Sequence changes in an antibody Fv against the helical face of toxin Doc

The surface considered here poses a mixed chemical problem. It is built largely from helices of Doc, the toxin of a bacterial toxin-antitoxin pair, and it sets greasy and aromatic side chains close to charged ones. An antibody that covers it has to bury nonpolar surface, answer acidic groups in one area and a basic group in another, and leave few polar atoms without a partner. The target and the starting antibody, given as its heavy chain (HC) and light chain (LC), are as follows.

Target, toxin Doc: MRYLSTKEIIKINAKVILRYSPGEMIGIKDANALDMAVKQPSQAVFNQELYPEVYEKVAILAINLAKKHPFHNGNKRTALVAMLLFLQLNNCSVAFSRQEAVDFIIMITTSSLDFDSLKSKITNYLRQTAIK

Starting antibody Fv: VH: EVQLQESGPSLVKPSQTLSLTCSVTGDSSTLGRFNWIRKFPGNKLEYMGYIRSDGRTYYSPSLKSRISITRDTSKNQHYLQLNSVTSEDTATYYCASSRSIFFPSLLYWGQGTTLTVSS VL: DIVMTQSHKFMSTSVGHRVSITCKASQDILDDLAWYQQKPGQSPKLLIYWASTRHTGVPDRFTGSGSGTDFTLTISNVQSEDLADYFCQQVYSPTGTFGGGTKLEIK

Computed backbone of the complex, before any changes:
Amino acid sequence: MRYLSTKEIIKINAKVILRYSPGEMIGIKDANALDMAVKQPSQAVFNQELYPEVYEKVAILAINLAKKHPFHNGNKRTALVAMLLFLQLNNCSVAFSRQEAVDFIIMITTSSLDFDSLKSKITNYLRQTAIK
Amino acid sequence: EVQLQESGPSLVKPSQTLSLTCSVTGDSSTLGRFNWIRKFPGNKLEYMGYIRSDGRTYYSPSLKSRISITRDTSKNQHYLQLNSVTSEDTATYYCASSRSIFFPSLLYWGQGTTLTVSS
Amino acid sequence: DIVMTQSHKFMSTSVGHRVSITCKASQDILDDLAWYQQKPGQSPKLLIYWASTRHTGVPDRFTGSGSGTDFTLTISNVQSEDLADYFCQQVYSPTGTFGGGTKLEIK
């Protein structure tokens, strides 16, 4: 399992800001939230991973980046790009159309589901779009 | 505004192939899935399947051996074929569109076309 | 396969009253439920998606609630134009299963 590093996610955030919202402030707003987003996908208790499936891992990553706001700006686009890159690096390609990317951002932004339910929803939909 | 219209025959004989067309007009740029649904005489709705903008399809398991959904993007049309029909396939057929996997609800519906399978 | 059950095929009410239509899923579908209205001689129309989010243009007397397996469409202050069939649909899986429908009659 190839995880994204803090440095890689910071780079993704800078790139999405420069491309889609240039002029907005680049930087970390909440370092603890960023650290949690990076580390939670690999979290284990008694040598058992809490999130063993790759789709669960990326769902957690996306939720933490999009909803915990570790960056000043670009958190939602960073969540989308980080999720897709994580999947690609683990040979789990998911092909999103432009409309699917937009609707993913809308869904994660507006959802009132609790963390576990939102994770399950994203996991379920990623499995349906997987190309492997 | 987006409009969908079903067209095709109103009568098909048993064992033949049902073929229907869905024509889409208006701005469909935000619509990524095109679905077929039918309503039986008993007022029951059945989801039949979809085709995505990228050409990938999904077919309901109960129909998978008989159904084909295709598209012609240059005409903005989607097609339903159902092989080896019986009287149990008599229904009103609807095409409907949805945005994406993340917004799968059926936003726009055609008017429906009633198709009877009879000798 | 996910079975969607609407336990009442028929319901009758009067203008100004309140009615609740139920839909039960055979498994947890989170909030991946849509409600549709089909008036006589018309195509279905989307009312509610994500269990409780009202589609654009739907009157606020239509309210969706529930999650998991138990869902309710509530129509407050029922109007004569609410005479219709009401269907739930699970959108959790690609099978997209509909409930059996509930016909609302208005005296």

All structures, contacts and outcomes described here are computed, and none is an experimental result. Residues are numbered sequentially along each chain, not by an antibody numbering scheme. Antibody residues carry the prefix HC or LC; target residues are called Doc residues. Each round is compared with the reference, meaning the best design up to that point.

In the starting model, the third heavy-chain loop (CDR-H3) lies over Doc E100, D103 and the nonpolar residues around them. HC R52 forms a salt bridge with Doc E100. On the other side, LC D31 and LC D32 both pair with Doc K121, and LC W50 rests against Doc M107.

The first round makes one change, HC R99->H, in CDR-H3. In the reference, R99 lies against Doc Q99 and D103 and forms a salt bridge with D103. The change is disfavored by the calculation, and the starting design remains the reference. H99 still touches both residues and hydrogen-bonds to them, but the salt bridge is gone, as are a contact of HC S100 with Doc D103 and one of HC I101 with Doc E100. A likely reason is that histidine, often neutral, answers an acidic residue less fully than arginine does.

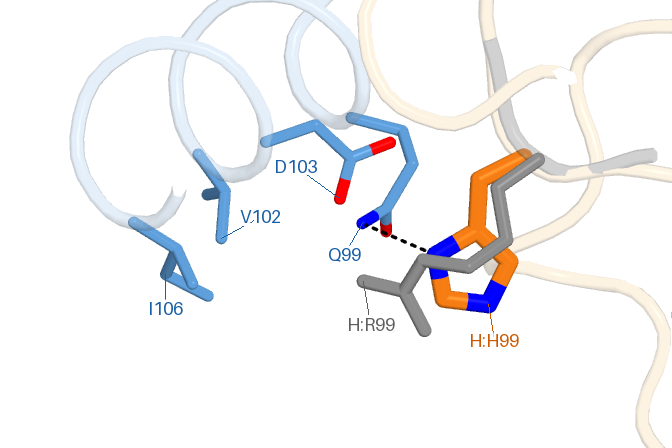
HC R99->H with Doc Q99, V102, D103 and I106; the old side chain is gray, the new one orange and the target's residues blue. Here and below, any dashes link polar atoms that lie close in one sampled model; the discussion ignores those that don't recur across predictions.

The next round changes HC F102->N, also in CDR-H3. F102 sits among Doc F96, E100, D103, F104, M107 and Y125, the broadest set of contacts made by any residue in the starting interface. The calculation strongly disfavors asparagine here, and the reference does not change. N102 hydrogen-bonds to the backbone of Doc E100 and touches D103 and Y125, while contact with F96, F104 and M107 disappears. The small polar side chain probably cannot replace the nonpolar contact that phenylalanine provides.

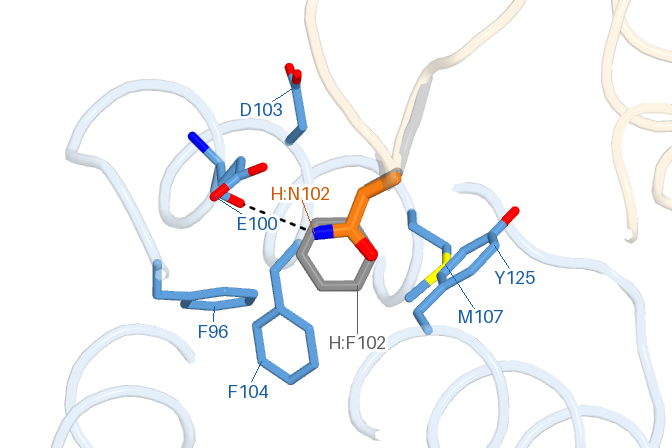
HC F102->N with Doc F96, E100, D103, F104, M107 and Y125.

Two changes in CDR-H3 are then made together, HC R99->N and HC F102->L. The old residues are the arginine paired with Doc D103 and the phenylalanine set among the nonpolar residues. The pair is strongly disfavored, so the starting design is still the reference. The model does not place either new side chain reliably, so no new contacts can be described. Asparagine removes a positive charge and leucine removes an aromatic ring, and either loss could contribute; the round cannot divide the blame.

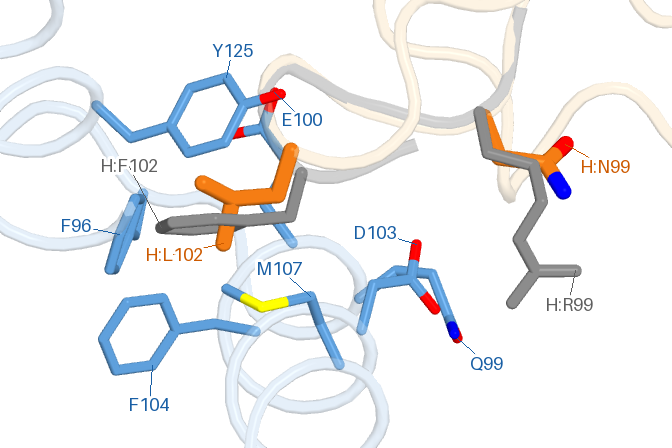
HC R99->N and HC F102->L with Doc F96, Q99, E100, D103, F104, M107 and Y125.

In the following round, HC G32->D places an acidic side chain in CDR-H1, where glycine makes no steady contact with the target. The change is favored by the calculation, and the design with HC D32 becomes the reference. D32 hydrogen-bonds to Doc S97 and lies against Doc Q99, although it also comes near the like-charged Doc E100. Elsewhere, HC S100 gains contact with Q99, HC R99 loses it, and the backbone of LC V91 hydrogen-bonds to Doc Y125. The new polar contact with S97 plausibly outweighs the nearby repulsion.

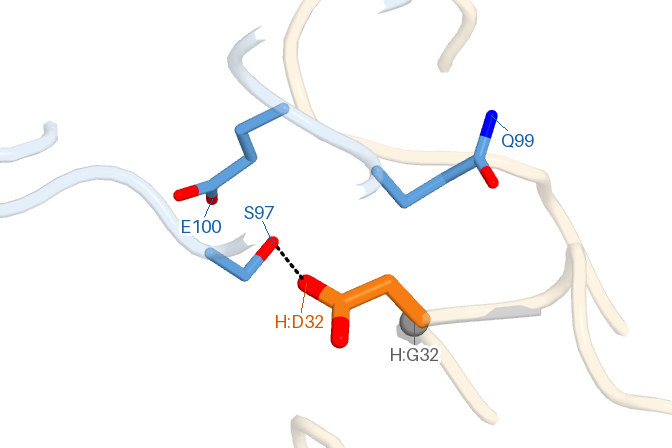
HC G32->D with Doc S97, Q99 and E100.

The next round combines HC D32->S in CDR-H1 with LC P94->L in CDR-L3. D32 holds the contacts with Doc S97 and Q99 just described, and P94 touches Doc Q128. Together the changes are disfavored, and HC D32 and LC P94 stay in the reference. S32 has no steady contact with the target, whereas L94 still touches Q128. The hydrogen bond from LC V91 to Doc Y125 and the contact of HC S100 with Doc Q99 are also lost. Serine may be too short to reach S97, but the share due to leucine is unknown.

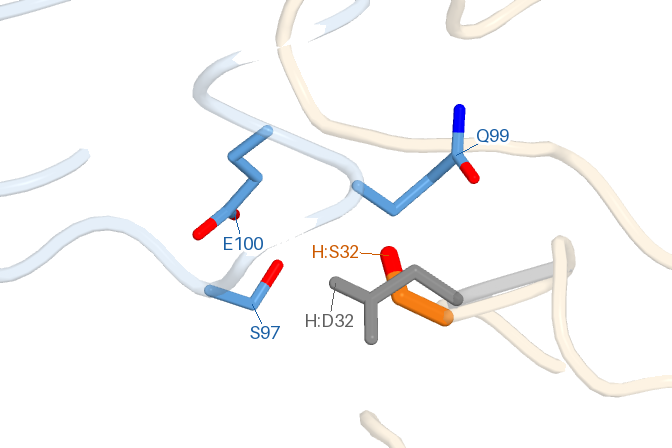
HC D32->S with Doc S97, Q99 and E100.

Two neighbors in CDR-L1 change next, LC L30->N and LC D31->S. L30 rests against Doc S117, S120 and K121; D31 touches Doc L113 and forms a salt bridge with K121. This pair is disfavored too, and the reference is kept. N30 has only slight contact with S120 and K121, and S31 only grazes L113. HC R56 gains a hydrogen bond to the backbone of Doc A95, and HC F103 gains contact with Doc M107, yet the balance is still unfavorable. The round removes nonpolar contact and a charge pair at once, so either loss may be responsible.

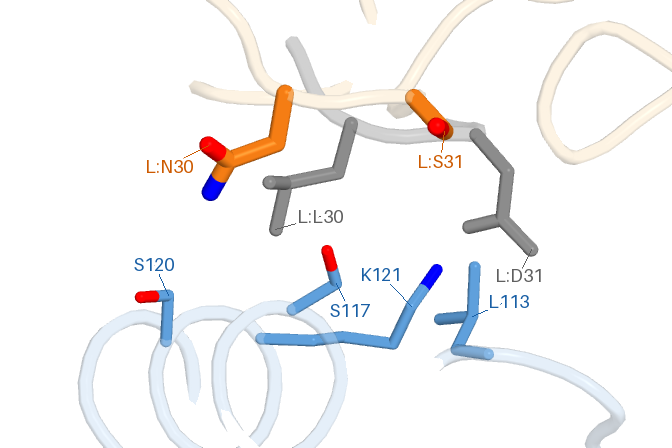
LC L30->N and LC D31->S with Doc L113, S117, S120 and K121.

A round on the heavy chain joins HC S29->N in CDR-H1 to HC S100->H in CDR-H3. S29 has only marginal contact with Doc Q99. S100 touches Doc Q99, E100 and D103 and hydrogen-bonds to D103. The calculation strongly disfavors the combination, leaving the reference as it was. N29 has no steady contact; H100 keeps its hydrogen bond to D103 but loses Q99. The hydrogen bond of HC D32 to Doc S97 also goes, along with contacts of HC R99 with D103 and HC I101 with E100. The bulkier histidine may disturb its neighbors, though the effect of N29 is not separated from it.

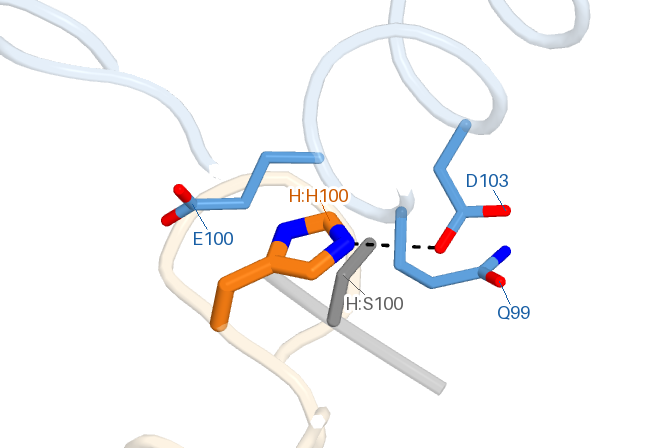
HC S100->H with Doc Q99, E100 and D103.

HC T30->Q, in CDR-H1, is a single change at the edge of the interface, where T30 makes only light contact with Doc Q99. The calculation finds no clear difference, and T30 is retained in the reference. Q30 touches Q99 just as lightly, while HC R99 regains contact with that residue. A side chain with so little contact before and after would be expected to matter little.

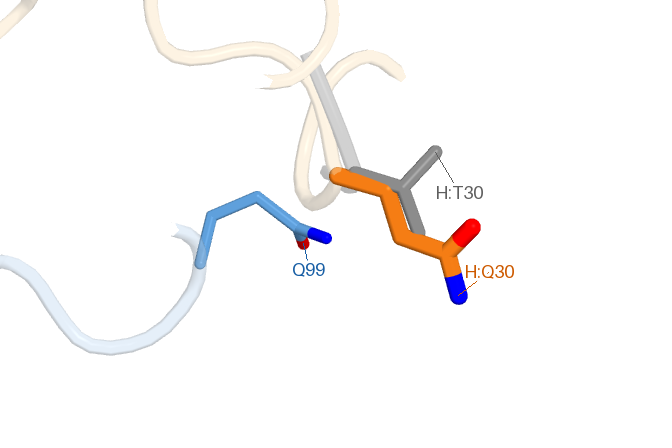
HC T30->Q with Doc Q99.

Another round pairs HC F103->M in CDR-H3 with LC Y92->W in CDR-L3. F103 touches Doc D103 and I106. Y92 touches Doc N124, and its backbone hydrogen-bonds to Doc N124 and Q128. The pair is favored, and both changes enter the reference. M103 keeps D103 but gives up I106. W92 keeps the backbone hydrogen bonds and the contact with N124 and adds contact with S120 and K121, while LC L30 loses its contact with S120. The larger aromatic surface of tryptophan is a plausible source of the gain, but neither change is tested alone.

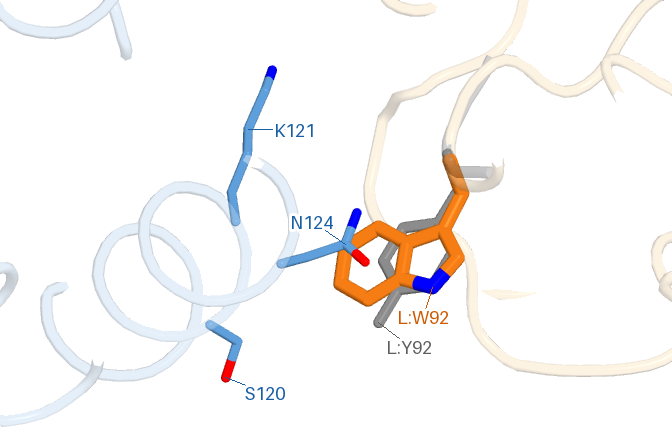
LC Y92->W with Doc S120, K121 and N124.

LC L30->S returns to CDR-L1, this time as a single change. In the present reference, L30 lies against Doc S117 and K121. Serine is disfavored by the calculation, and L30 stays. S30 makes only faint contact with L113, S117 and K121. The likely cause is the loss of nonpolar surface, since serine is both smaller and more polar than leucine.

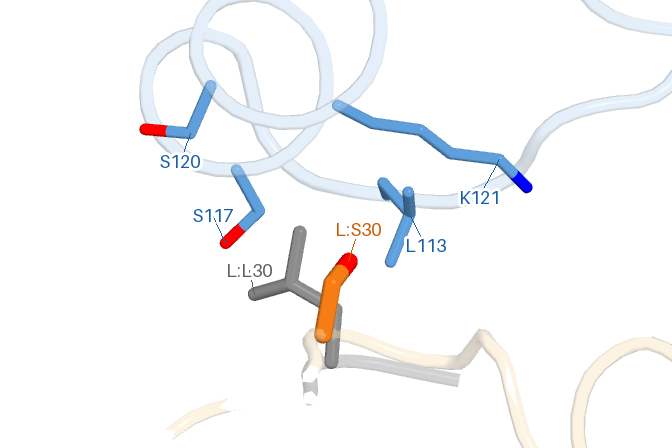
LC L30->S with Doc L113, S117, S120 and K121.

The next round alters residue 32 in both chains, with HC D32->K in CDR-H1 and LC D32->H in CDR-L1. HC D32 hydrogen-bonds to Doc S97 near the like-charged E100; LC D32 forms a salt bridge with Doc K121 and hydrogen-bonds to Doc Y125. The double change is strongly disfavored, and both aspartates remain in the reference. HC K32 has only slight contact with E100 and no longer bonds to S97. LC H32 keeps the hydrogen bond to Y125 and touches K121 without a salt bridge. HC R99 and HC S100 also lose contacts, with D103 and Q99 respectively. An opposite charge near E100 evidently does not rescue the design, but the two changes cannot be judged separately.

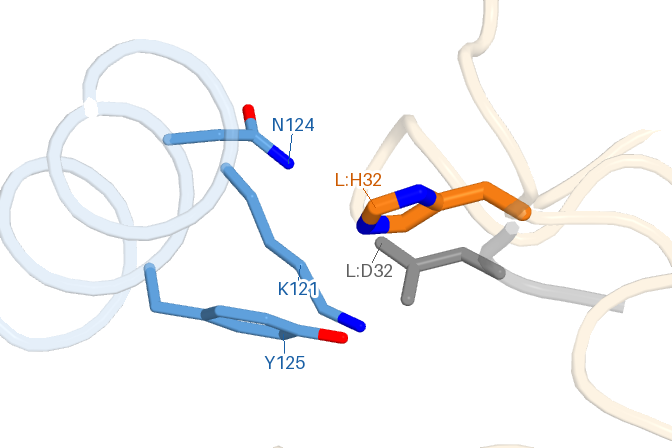
LC D32->H with Doc K121, N124 and Y125.

LC L30->I keeps a nonpolar side chain in CDR-L1, where L30 contacts Doc S117 and K121. The predicted outcome is essentially level, and leucine is kept. I30 touches L113, S117 and S120 but not K121. Isoleucine and leucine are similar in size and polarity, which probably explains why the exchange matters so little.

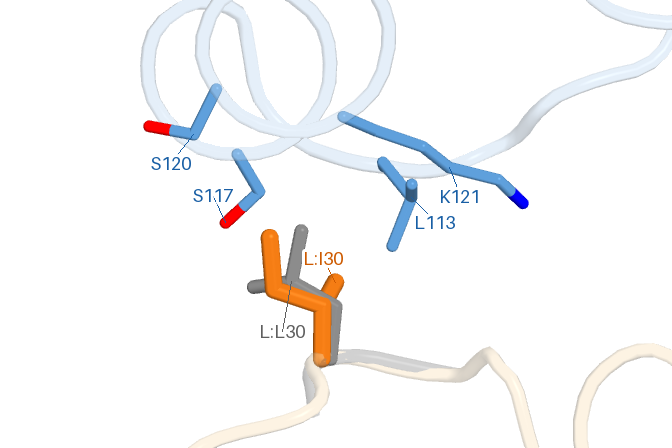
LC L30->I with Doc L113, S117, S120 and K121.

LC D32->S changes the CDR-L1 aspartate that pairs with Doc K121 and hydrogen-bonds to Doc Y125. Serine is favored by the calculation, and the design carrying it becomes the reference. S32 keeps the hydrogen bond to Y125 and gives up the salt bridge. HC F102 gains contact with Doc L126 and T129, and LC W50 gains contact with K121, while HC I101 loses E100 and Q128. With LC D31 still paired to K121, the second acidic group may be dispensable, though the contacts do not fully explain the gain.

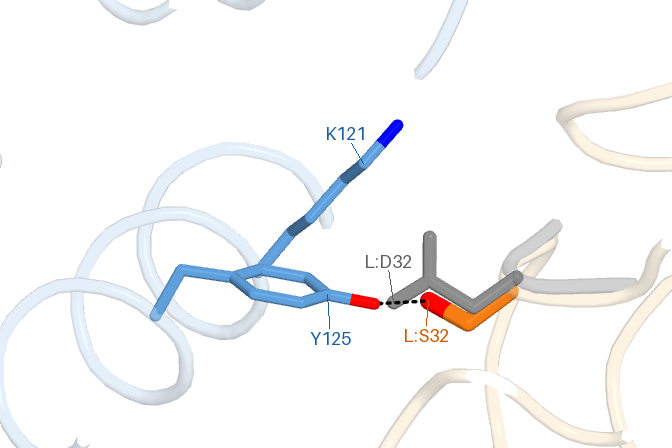
LC D32->S with Doc K121 and Y125.

With S32 in place, LC L30->I is examined again. L30 now touches Doc S117, S120 and K121. Once more the calculation sees no clear difference, and the reference keeps leucine. I30 holds all three contacts and adds L113; HC I101 regains Q128, LC D31 gains further contact with K121, and LC W92 gains a hydrogen bond to N124. These additions bring no visible benefit, and the contacts do not show why.

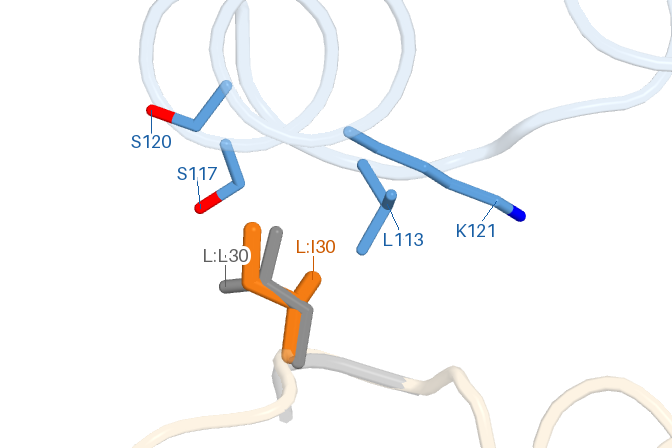
LC L30->I with Doc L113, S117, S120 and K121, in the design carrying LC S32.

The overall best design is therefore the one reached with LC D32->S. It also carries HC G32->D, HC F103->M and LC Y92->W, and it is predicted to be far better than the starting antibody.

Best design: VH: EVQLQESGPSLVKPSQTLSLTCSVTGDSSTLDRFNWIRKFPGNKLEYMGYIRSDGRTYYSPSLKSRISITRDTSKNQHYLQLNSVTSEDTATYYCASSRSIFMPSLLYWGQGTTLTVSS VL: DIVMTQSHKFMSTSVGHRVSITCKASQDILDSLAWYQQKPGQSPKLLIYWASTRHTGVPDRFTGSGSGTDFTLTISNVQSEDLADYFCQQVWSPTGTFGGGTKLEIK

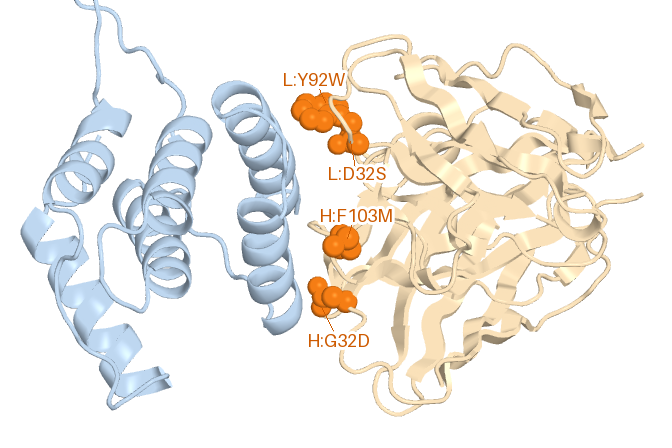
The whole final complex, with the target pale blue, the antibody pale orange and the side chains that differ from the start shown as orange spheres.

Taken together, the predictions favor a binder that fills the nonpolar center of this site and meets the charges around it. HC 102 carries the center and favors a large aromatic side chain among Doc F96, F104, M107 and Y125; asparagine is strongly disfavored, and leucine fails only in company with R99->N. HC 99 favors arginine, whose positive charge faces Doc D103. HC 100 is best left as a small serine, although the evidence against histidine comes from a double change. HC 32 favors aspartate, which reaches Doc S97; glycine is less favored, and serine and lysine lose that bond in rounds that also alter the light chain.

On the light chain, position 30 needs a nonpolar side chain, with leucine and isoleucine about equal and serine disfavored. Position 31 appears to want an acidic residue for Doc K121, but its only test also alters L30. Position 32 favors a small polar serine that keeps the bond to Doc Y125, so a second acid beside D31 is not needed. Tryptophan at position 92 looks helpful, with credit shared with HC M103. HC R52, in a salt bridge with Doc E100, is never varied, so keeping it is prudent rather than proven. The main things to avoid are polar replacements at the nonpolar contacts and the loss of the positive charge facing D103.